The target was a very short patch repair endonuclease from Cellvibrionales, possibly just one domain of it: MTDIVDKSTRSQMMSRIRGRDTKIEVRVRKALWHKGFRYRIPSQRNYLGLPGIPDLVFPKHRAVILLNGCFFHGHDCHLFRLPGQNRETWSKKIRDNRERDVRFGRIRRQKGWKTLTIWECALRGKSKLPFDYVIRVTTDWLLLDTMDASIEGAQK

The starting design was a 66-residue minibinder: QNYYPEFKNKEEFKAYYKRQINRLFEELPKLLKKGKVKEAEKLYDKQIKKYKEMRRFYMEMFKKQQ

Backbone model:
């Protein structure tokens, strides 16, 4: 059966999600830059042998920081809800994204890279954490002998 | 505790330090999931300060022994 979802509605939804994710990314980037952390933002796949196009890459620390939107990556939190319409299509897309995230994470670890995932719910909405706290944890994680970790929003 | 732990060499210290730091990152989400944000912040700040001071002390000590 052919998907007949309104292309204008889908485009508007994706535009709002991208605008929100862009604001969160910029906020984190500015804070890290202000604190003296110089990252790379890849524009192409396979940068330094890393799978996909990671959000922030820190070659000095052999670290990757992912800024994940909770909806698109299917995070188990209050920001994730499947739309009422086209649930099967969205469910498959989100499932595929989660499977890719796991695969990419394994590849990064195999190549000696560590990954910090900062979830949208830690930075926005009712579950958000104090921003200065998120940045302190992030910078400490970069500088210390840490392994893969994540920062999620607080449960209410 | 007034005493820093004793370590035979730099590698033993690094293993201990790595375990303690990563244990902290494992415990923090548990407090956050209980909604204890201020408690999580205080625990983090206290423990990370302790480990940073310890790391500086031992790494300087081992560097001078080389």
């Amino acid at each position: 059966m052919t998907d007949i979802v309104d292309k204008s509605t889908r485009s508007q939804m994706m535009s709002r999600i991208r605008g929100r994710d862009t604001k969160i990314e910029v906020r984190v980037r500015k804070a890290l830059w202000h604190k003296g952390f110089r990252y790379r933002i890849p524009s192409q796949r396979n940068y330094l042998g890393l799978p996909g196009i990671p959000d922030l890459v820190f070659p000095k620390h052999r670290a990757v920081i992912l800024l994940n939107g909770c909806f698109f990556h299917g995070h188990d939190c209050h920001l994730f809800r499947l739309p009422g319409q086209n649930r099967e299509t969205w469910s498959k897309k989100i499932r595929d994204n989660r499977e890719r995230d796991v695969r990419f994470g394994r590849i990064r670890r195999q190549k000696g890279w560590k990954t910090l995932t900062i979830w949208e719910c830690a930075l926005r909405g009712k579950s958000k954490l104090p921003f200065d706290y998120v940045i302190r944890v992030t910078t400490d994680w970069l500088l210390l002998d840490t392994m893969d970790a994540s920062i999620e929003g607080a449960q209410k | 505790q007034n005493y820093y732990p004793e370590f035979k060499n730099k590698e033993e210290f690094k293993a201990y330090y790595k375990r303690q730091i990563n244990r902290l990152f494992e415990e923090l989400p548990k407090l956050l999931k209980k909604g204890k944000v201020k408690e999580a912040e205080k625990l983090y700040d206290k423990q990370i300060k302790k480990y940073k001071e310890m790391r500086r002390f031992y790494m300087e000590m081992f560097k001078k022994q080389q």

The site lay near the target's C-terminus, along a helix bearing Y133, R136, V137, D140 and W141 and the neighbouring loops and short strand. From the binder's first helix, K18, I21 and N22 met target residues L144 to M147, F25 rested on V137, W141, T146 and A149, and L32 reached L129 and Q155. From its second helix, V37 and E41 covered target L129, P130 and Y133, Y44 hydrogen-bonded to D140, and D45 and K52 formed salt bridges with R136 and D140, respectively.

All structures and binding effects here were computed, and none was measured in a laboratory. Each candidate was built from and compared with the reference, meaning the best design up to that point. Mutations always refer to the binder.

## Candidate 1: F25W

With F25W, computed binding went down sharply. The phenylalanine had occupied the largely hydrophobic patch of target V137, W141, T146 and A149, but the tryptophan variant could not be placed reliably. The larger indole may not have fitted there.

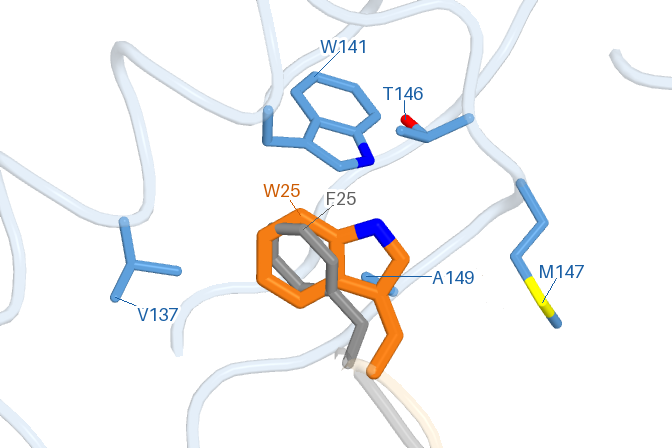
F25W beside target V137, W141, T146, M147 and A149, with the old side chain gray, the new one orange and target residues blue. Here and below, any dashes link polar atoms that lie close in one sampled model; some don't hold up in repeat predictions, and the text doesn't count them.

## Candidate 2: F25H, E41I

This pair sent computed binding down. H25 kept only target A149 of the phenylalanine's partners, and binder N22 lost its hydrogen bond to the D145 backbone. I41 covered target P130 and Y133 just as the glutamate had. The smaller, more polar histidine was the likelier cause, though it was not tested alone.

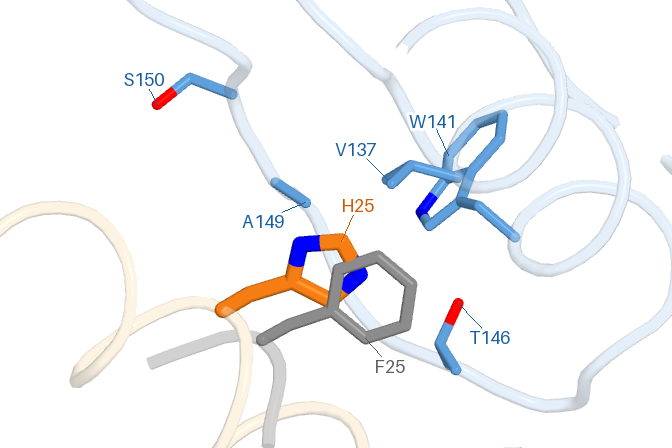
F25H with target V137, W141, T146, A149 and S150.

## Candidate 3: V37T, E41K, D45I

Computed binding went far down when V37T, E41K and D45I were combined. No dependable complex emerged. These second-helix mutations put a hydroxyl beside target L129, placed a positive charge near R136 and removed the acid that had paired with that arginine. Any of them could have contributed.

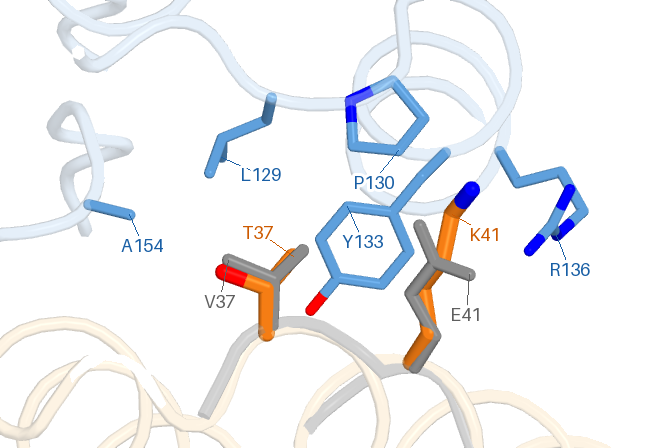
E41K and V37T, overlaid on the reference pose, with target L129, P130, Y133, R136 and A154.

## Candidate 4: Y17A

Y17A left computed binding about the same. The first-helix tyrosine had only grazed target L144, and alanine made no lasting contact, while binder Y51 settled against L144. The ring at 17 appeared dispensable.

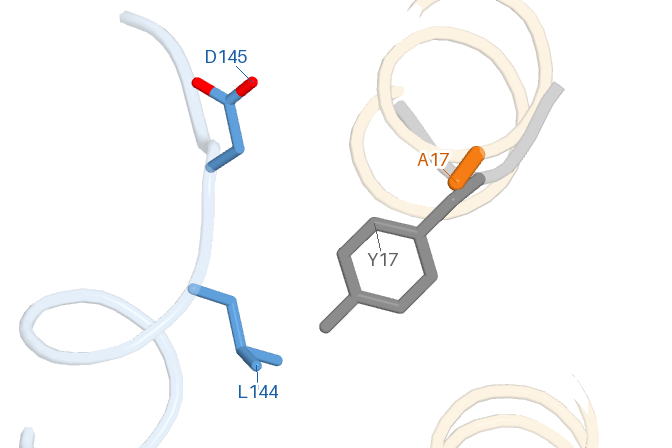
Y17A near target L144 and D145.

## Candidate 5: K18R, L28F, G35N

Together, K18R, L28F and G35N brought computed binding down. R18 lay on target D145 and M147 as lysine had, F28 pressed more fully on Y133, and loop residue N35 brushed A154 to K156. Binder N22 lost its hydrogen bond to the D145 backbone, but the contacts did not single out a responsible mutation.

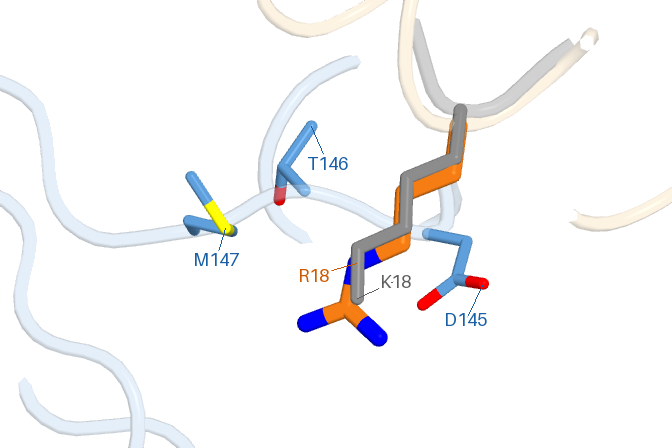
K18R with target D145, T146 and M147.

## Candidate 6: P29K

Computed binding went up with P29K, and this candidate became the reference. The proline had made no consistent target contact, whereas lysine hydrogen-bonded to S150. Replacing proline also restores a backbone NH, which may have relaxed the first helix. Binder I21 gained target T146 and L32 gained A154, while N22 gave up its hydrogen bonds to the D145 and M147 backbone, so those were evidently not essential.

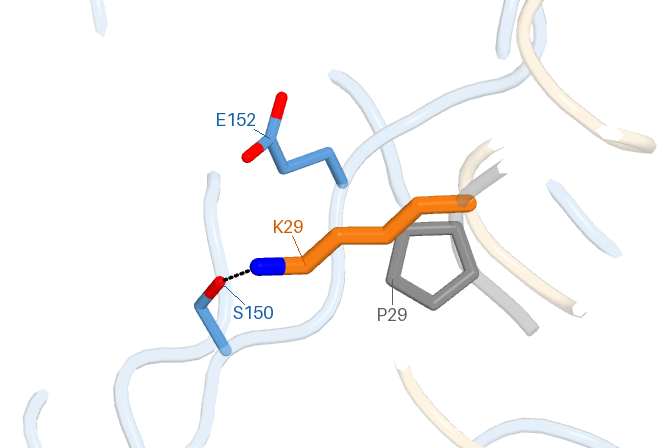
P29K beside target S150 and E152.

## Candidate 7: L28A, L32I, E41M

With L28A, L32I and E41M, computed binding went up again, and all three were carried forward. A28 skimmed target Y133 as leucine had. I32 kept L129 and A154 and added Y133, though the backbone hydrogen bond to Q155 dropped out. M41 covered P130 and Y133 with a nonpolar chain, plausibly a better match for those rings than a carboxylate. Binder K29 and K33 now engaged target E152 too. No mutation could be credited individually.

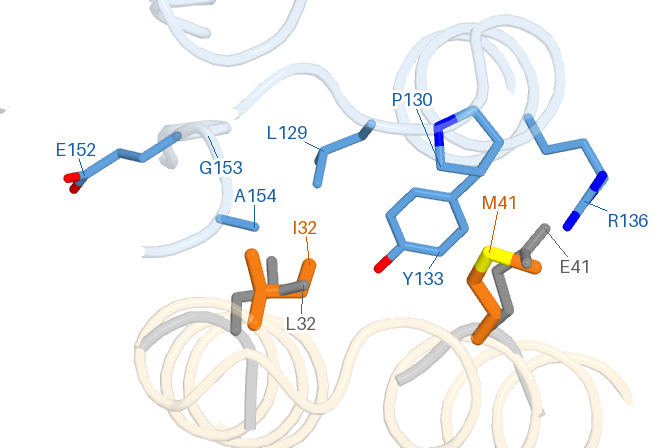
L32I and E41M among target L129, P130, Y133, R136, E152, G153 and A154.

## Candidate 8: N22H, D45Y, I48Q

These mutations drove computed binding down steeply. H22 added a hydrogen bond to target D145, and Q48 traded packing on L144 for one to D140. However, Y45 merely leaned on target R136 where aspartate had formed a salt bridge, binder K52 ended up near that like-charged arginine, and F25 lost W141 and T146. The new hydrogen bonds apparently could not offset poorer charge pairing and packing.

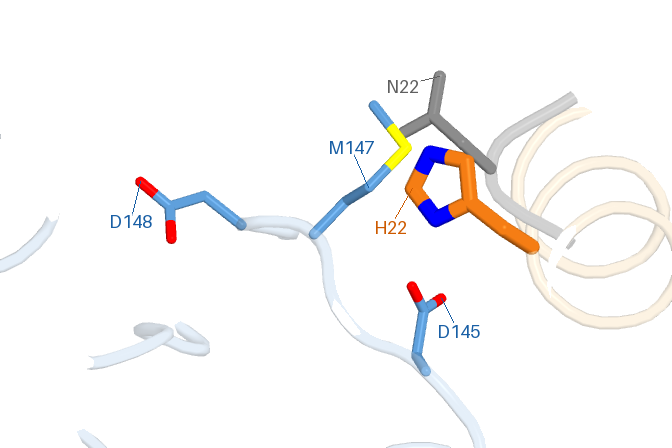
N22H with target D145, M147 and D148.

## Candidate 9: K18H

K18H alone took computed binding down. Histidine stayed against target D145 and even added a hydrogen bond to its backbone, so the contacts did not explain the drop. A rigid ring may have suited this loop less well than a flexible, positive lysine.

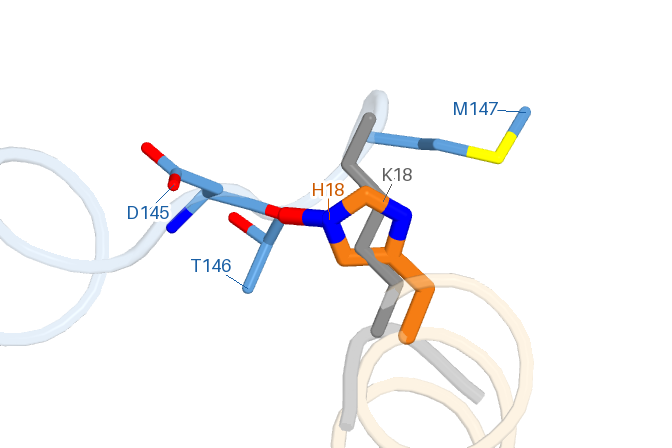
K18H next to target D145, T146 and M147.

## Candidate 10: N2K

Computed binding was essentially unchanged by N2K. Position 2 sat in the binder's N-terminal loop, where neither side chain held any contact with the target.

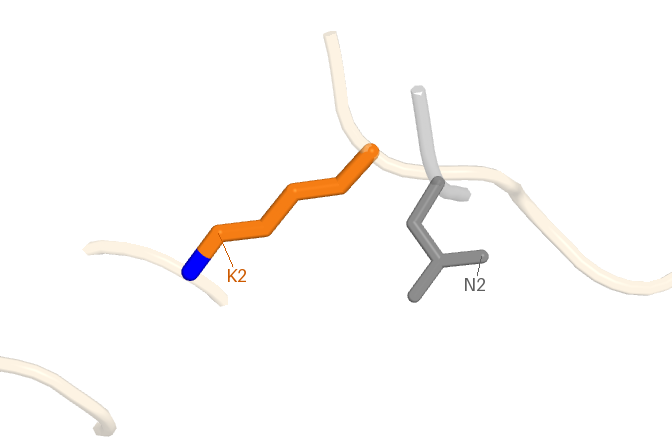
N2K, with no target residue close enough to draw.

## Candidate 11: G35N, Y44K

For G35N with Y44K, computed binding went down heavily. The binding geometry became uncertain. Y44 had spread its ring across target Y133, V137 and D140 while hydrogen-bonding to D140, and lysine could hardly replace that flat surface. G35N, also present in candidate 5, might separately have strained the turn between the binder's helices.

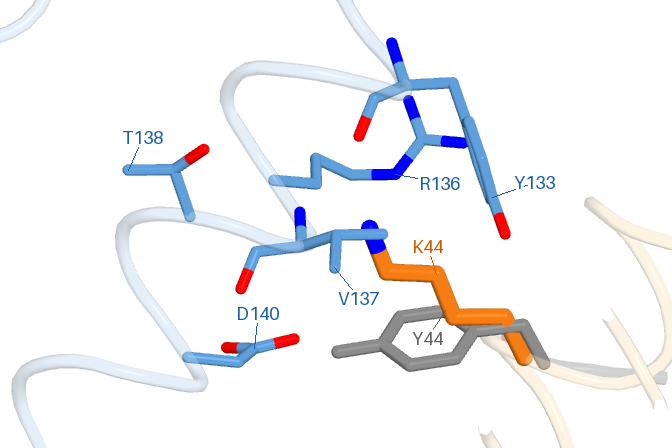
Y44K, superimposed on the reference pose, with target Y133, R136, V137, T138 and D140.

## Candidate 12: Y17K

Y17K made no real difference to computed binding. Lysine formed a salt bridge with target D145, which tyrosine had only brushed, and target L144 exchanged binder I48 and K52 for Y51 and R55. An ion pair at the rim often earns little because water competes for both charges, which may have applied here.

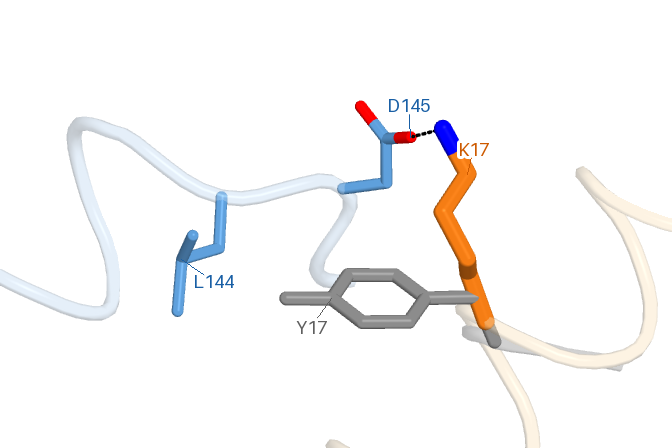
Y17K beside target L144 and D145.

## Candidate 13: Y17A, I32V, K52N

Computed binding held roughly level with Y17A, I32V and K52N. A17 again fell out of contact, V32 kept target L129 and A154 but lost Y133, and N52 gave up the salt bridge to D140. Meanwhile, binder K18 paired with target D145, and I21 and Y51 covered L144. Either the lost contacts mattered little or these gains balanced them.

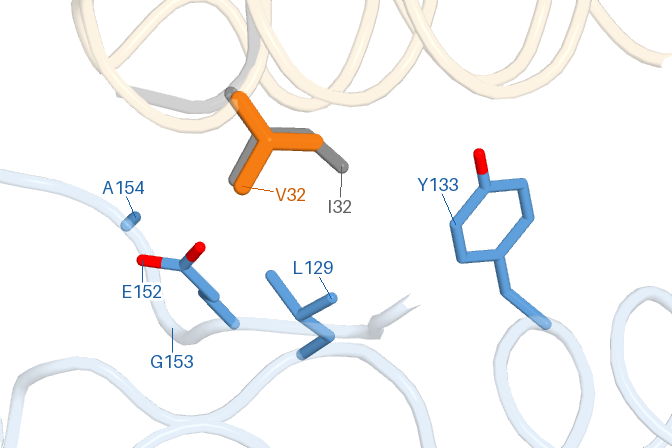
I32V with target L129, Y133, E152, G153 and A154.

## Candidate 14: K18N, K29D, Y44F

The combination of K18N, K29D and Y44F sent computed binding far down. It yielded no trustworthy placement. K29D put an acid where lysine had bonded to target S150 and E152, inviting repulsion. Y44F removed the hydroxyl available to target D140, and K18N removed a positive charge near D145. Their separate effects remained unknown.

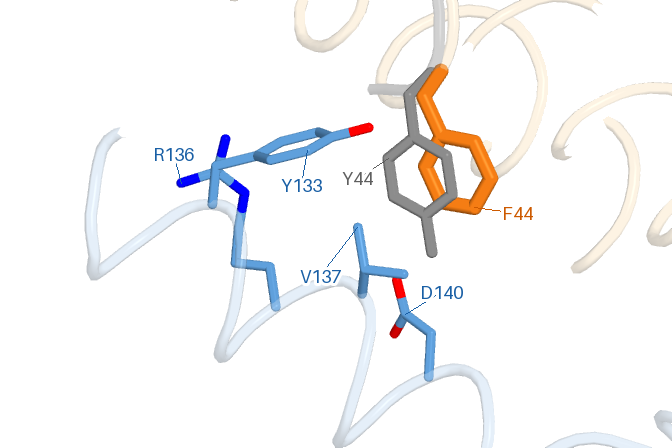
Y44F, laid onto the reference pose, with target Y133, R136, V137 and D140.

## Candidate 15: K14E

After K14E, computed binding stayed about where it was. The first-helix lysine had scarcely reached target D145, and glutamate made no persistent contact, while binder K18 formed a salt bridge with D145. Position 14 seemed peripheral enough to tolerate a charge reversal.

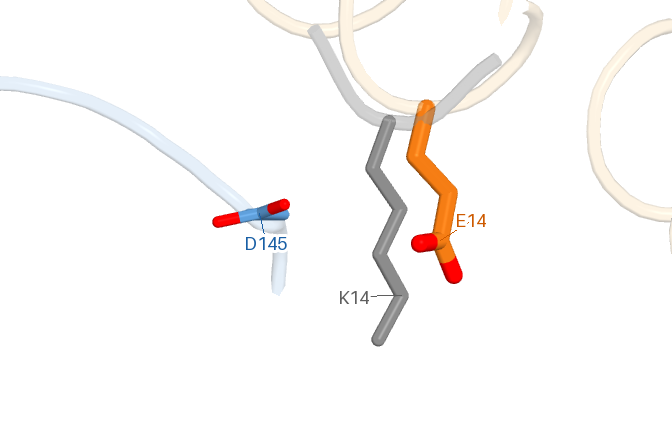
K14E near target D145.

## Candidate 16: Y17M, K18A

Computed binding went up with Y17M and K18A, making this the reference. M17 only grazed target D145. Where lysine had rested against D145, A18 formed a backbone-to-backbone hydrogen bond with it and packed on T146. Binder K14 and I21 closed onto target D145 and L144, and I32 regained its backbone bond to Q155. A small residue at 18 may have let the helix approach the loop more closely, which would fit the results with larger replacements, but K18A was never isolated.

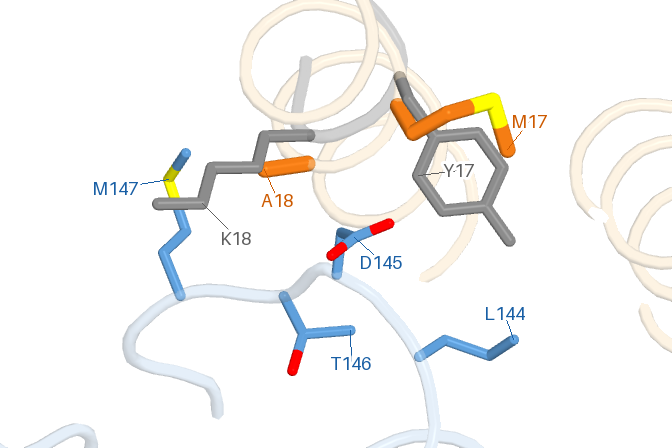
K18A and Y17M with target L144, D145, T146 and M147.

## The overall best and what the target favored

Candidate 16 was the best design, carrying Y17M, K18A, L28A, P29K, L32I and E41M. Its computed binding was far above that of the starting design, and its interface was predicted with confidence. Its sequence was: QNYYPEFKNKEEFKAYMARQINRLFEEAKKLIKKGKVKEAMKLYDKQIKKYKEMRRFYMEMFKKQQ

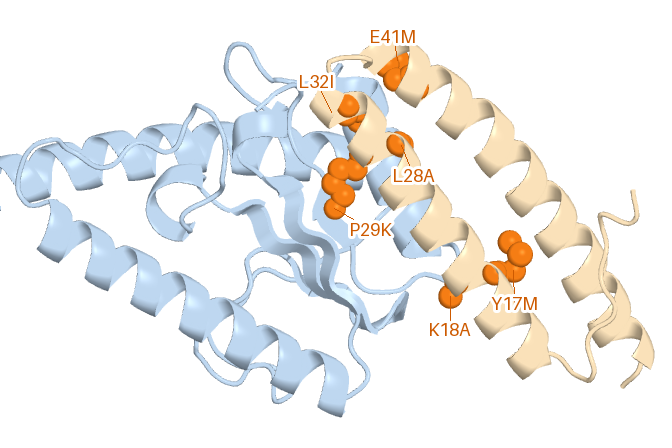
The whole final complex, with the target pale blue, the binder pale orange and side chains that differ from the start as orange spheres.

The predictions favored a hydrophobic center, with phenylalanine at binder position 25 on target V137, W141, T146 and A149, and tyrosine at 44 across Y133, V137 and D140. Around it they favored nonpolar side chains at 32, 37 and 41 over target L129, P130 and Y133, and at 21 and 48 against L144. At the edges, they favored lysine at 29 for target S150 and E152, supported by K33, along with aspartate at 45 for R136 and alanine at 18 against the D145 loop. Positions 2, 14 and 17 tolerated the changes tried.

The clearest things to avoid were tryptophan at 25, histidine at 18 and proline at 29. Predicted binding also went down with histidine at 25, an acid at 29, asparagine at 35, or replacement of Y44 or D45, although those were seen only in combinations. Extra hydrogen bonds or salt bridges did not reliably help, so the predictions favored preserving the central packing before adding polar contacts.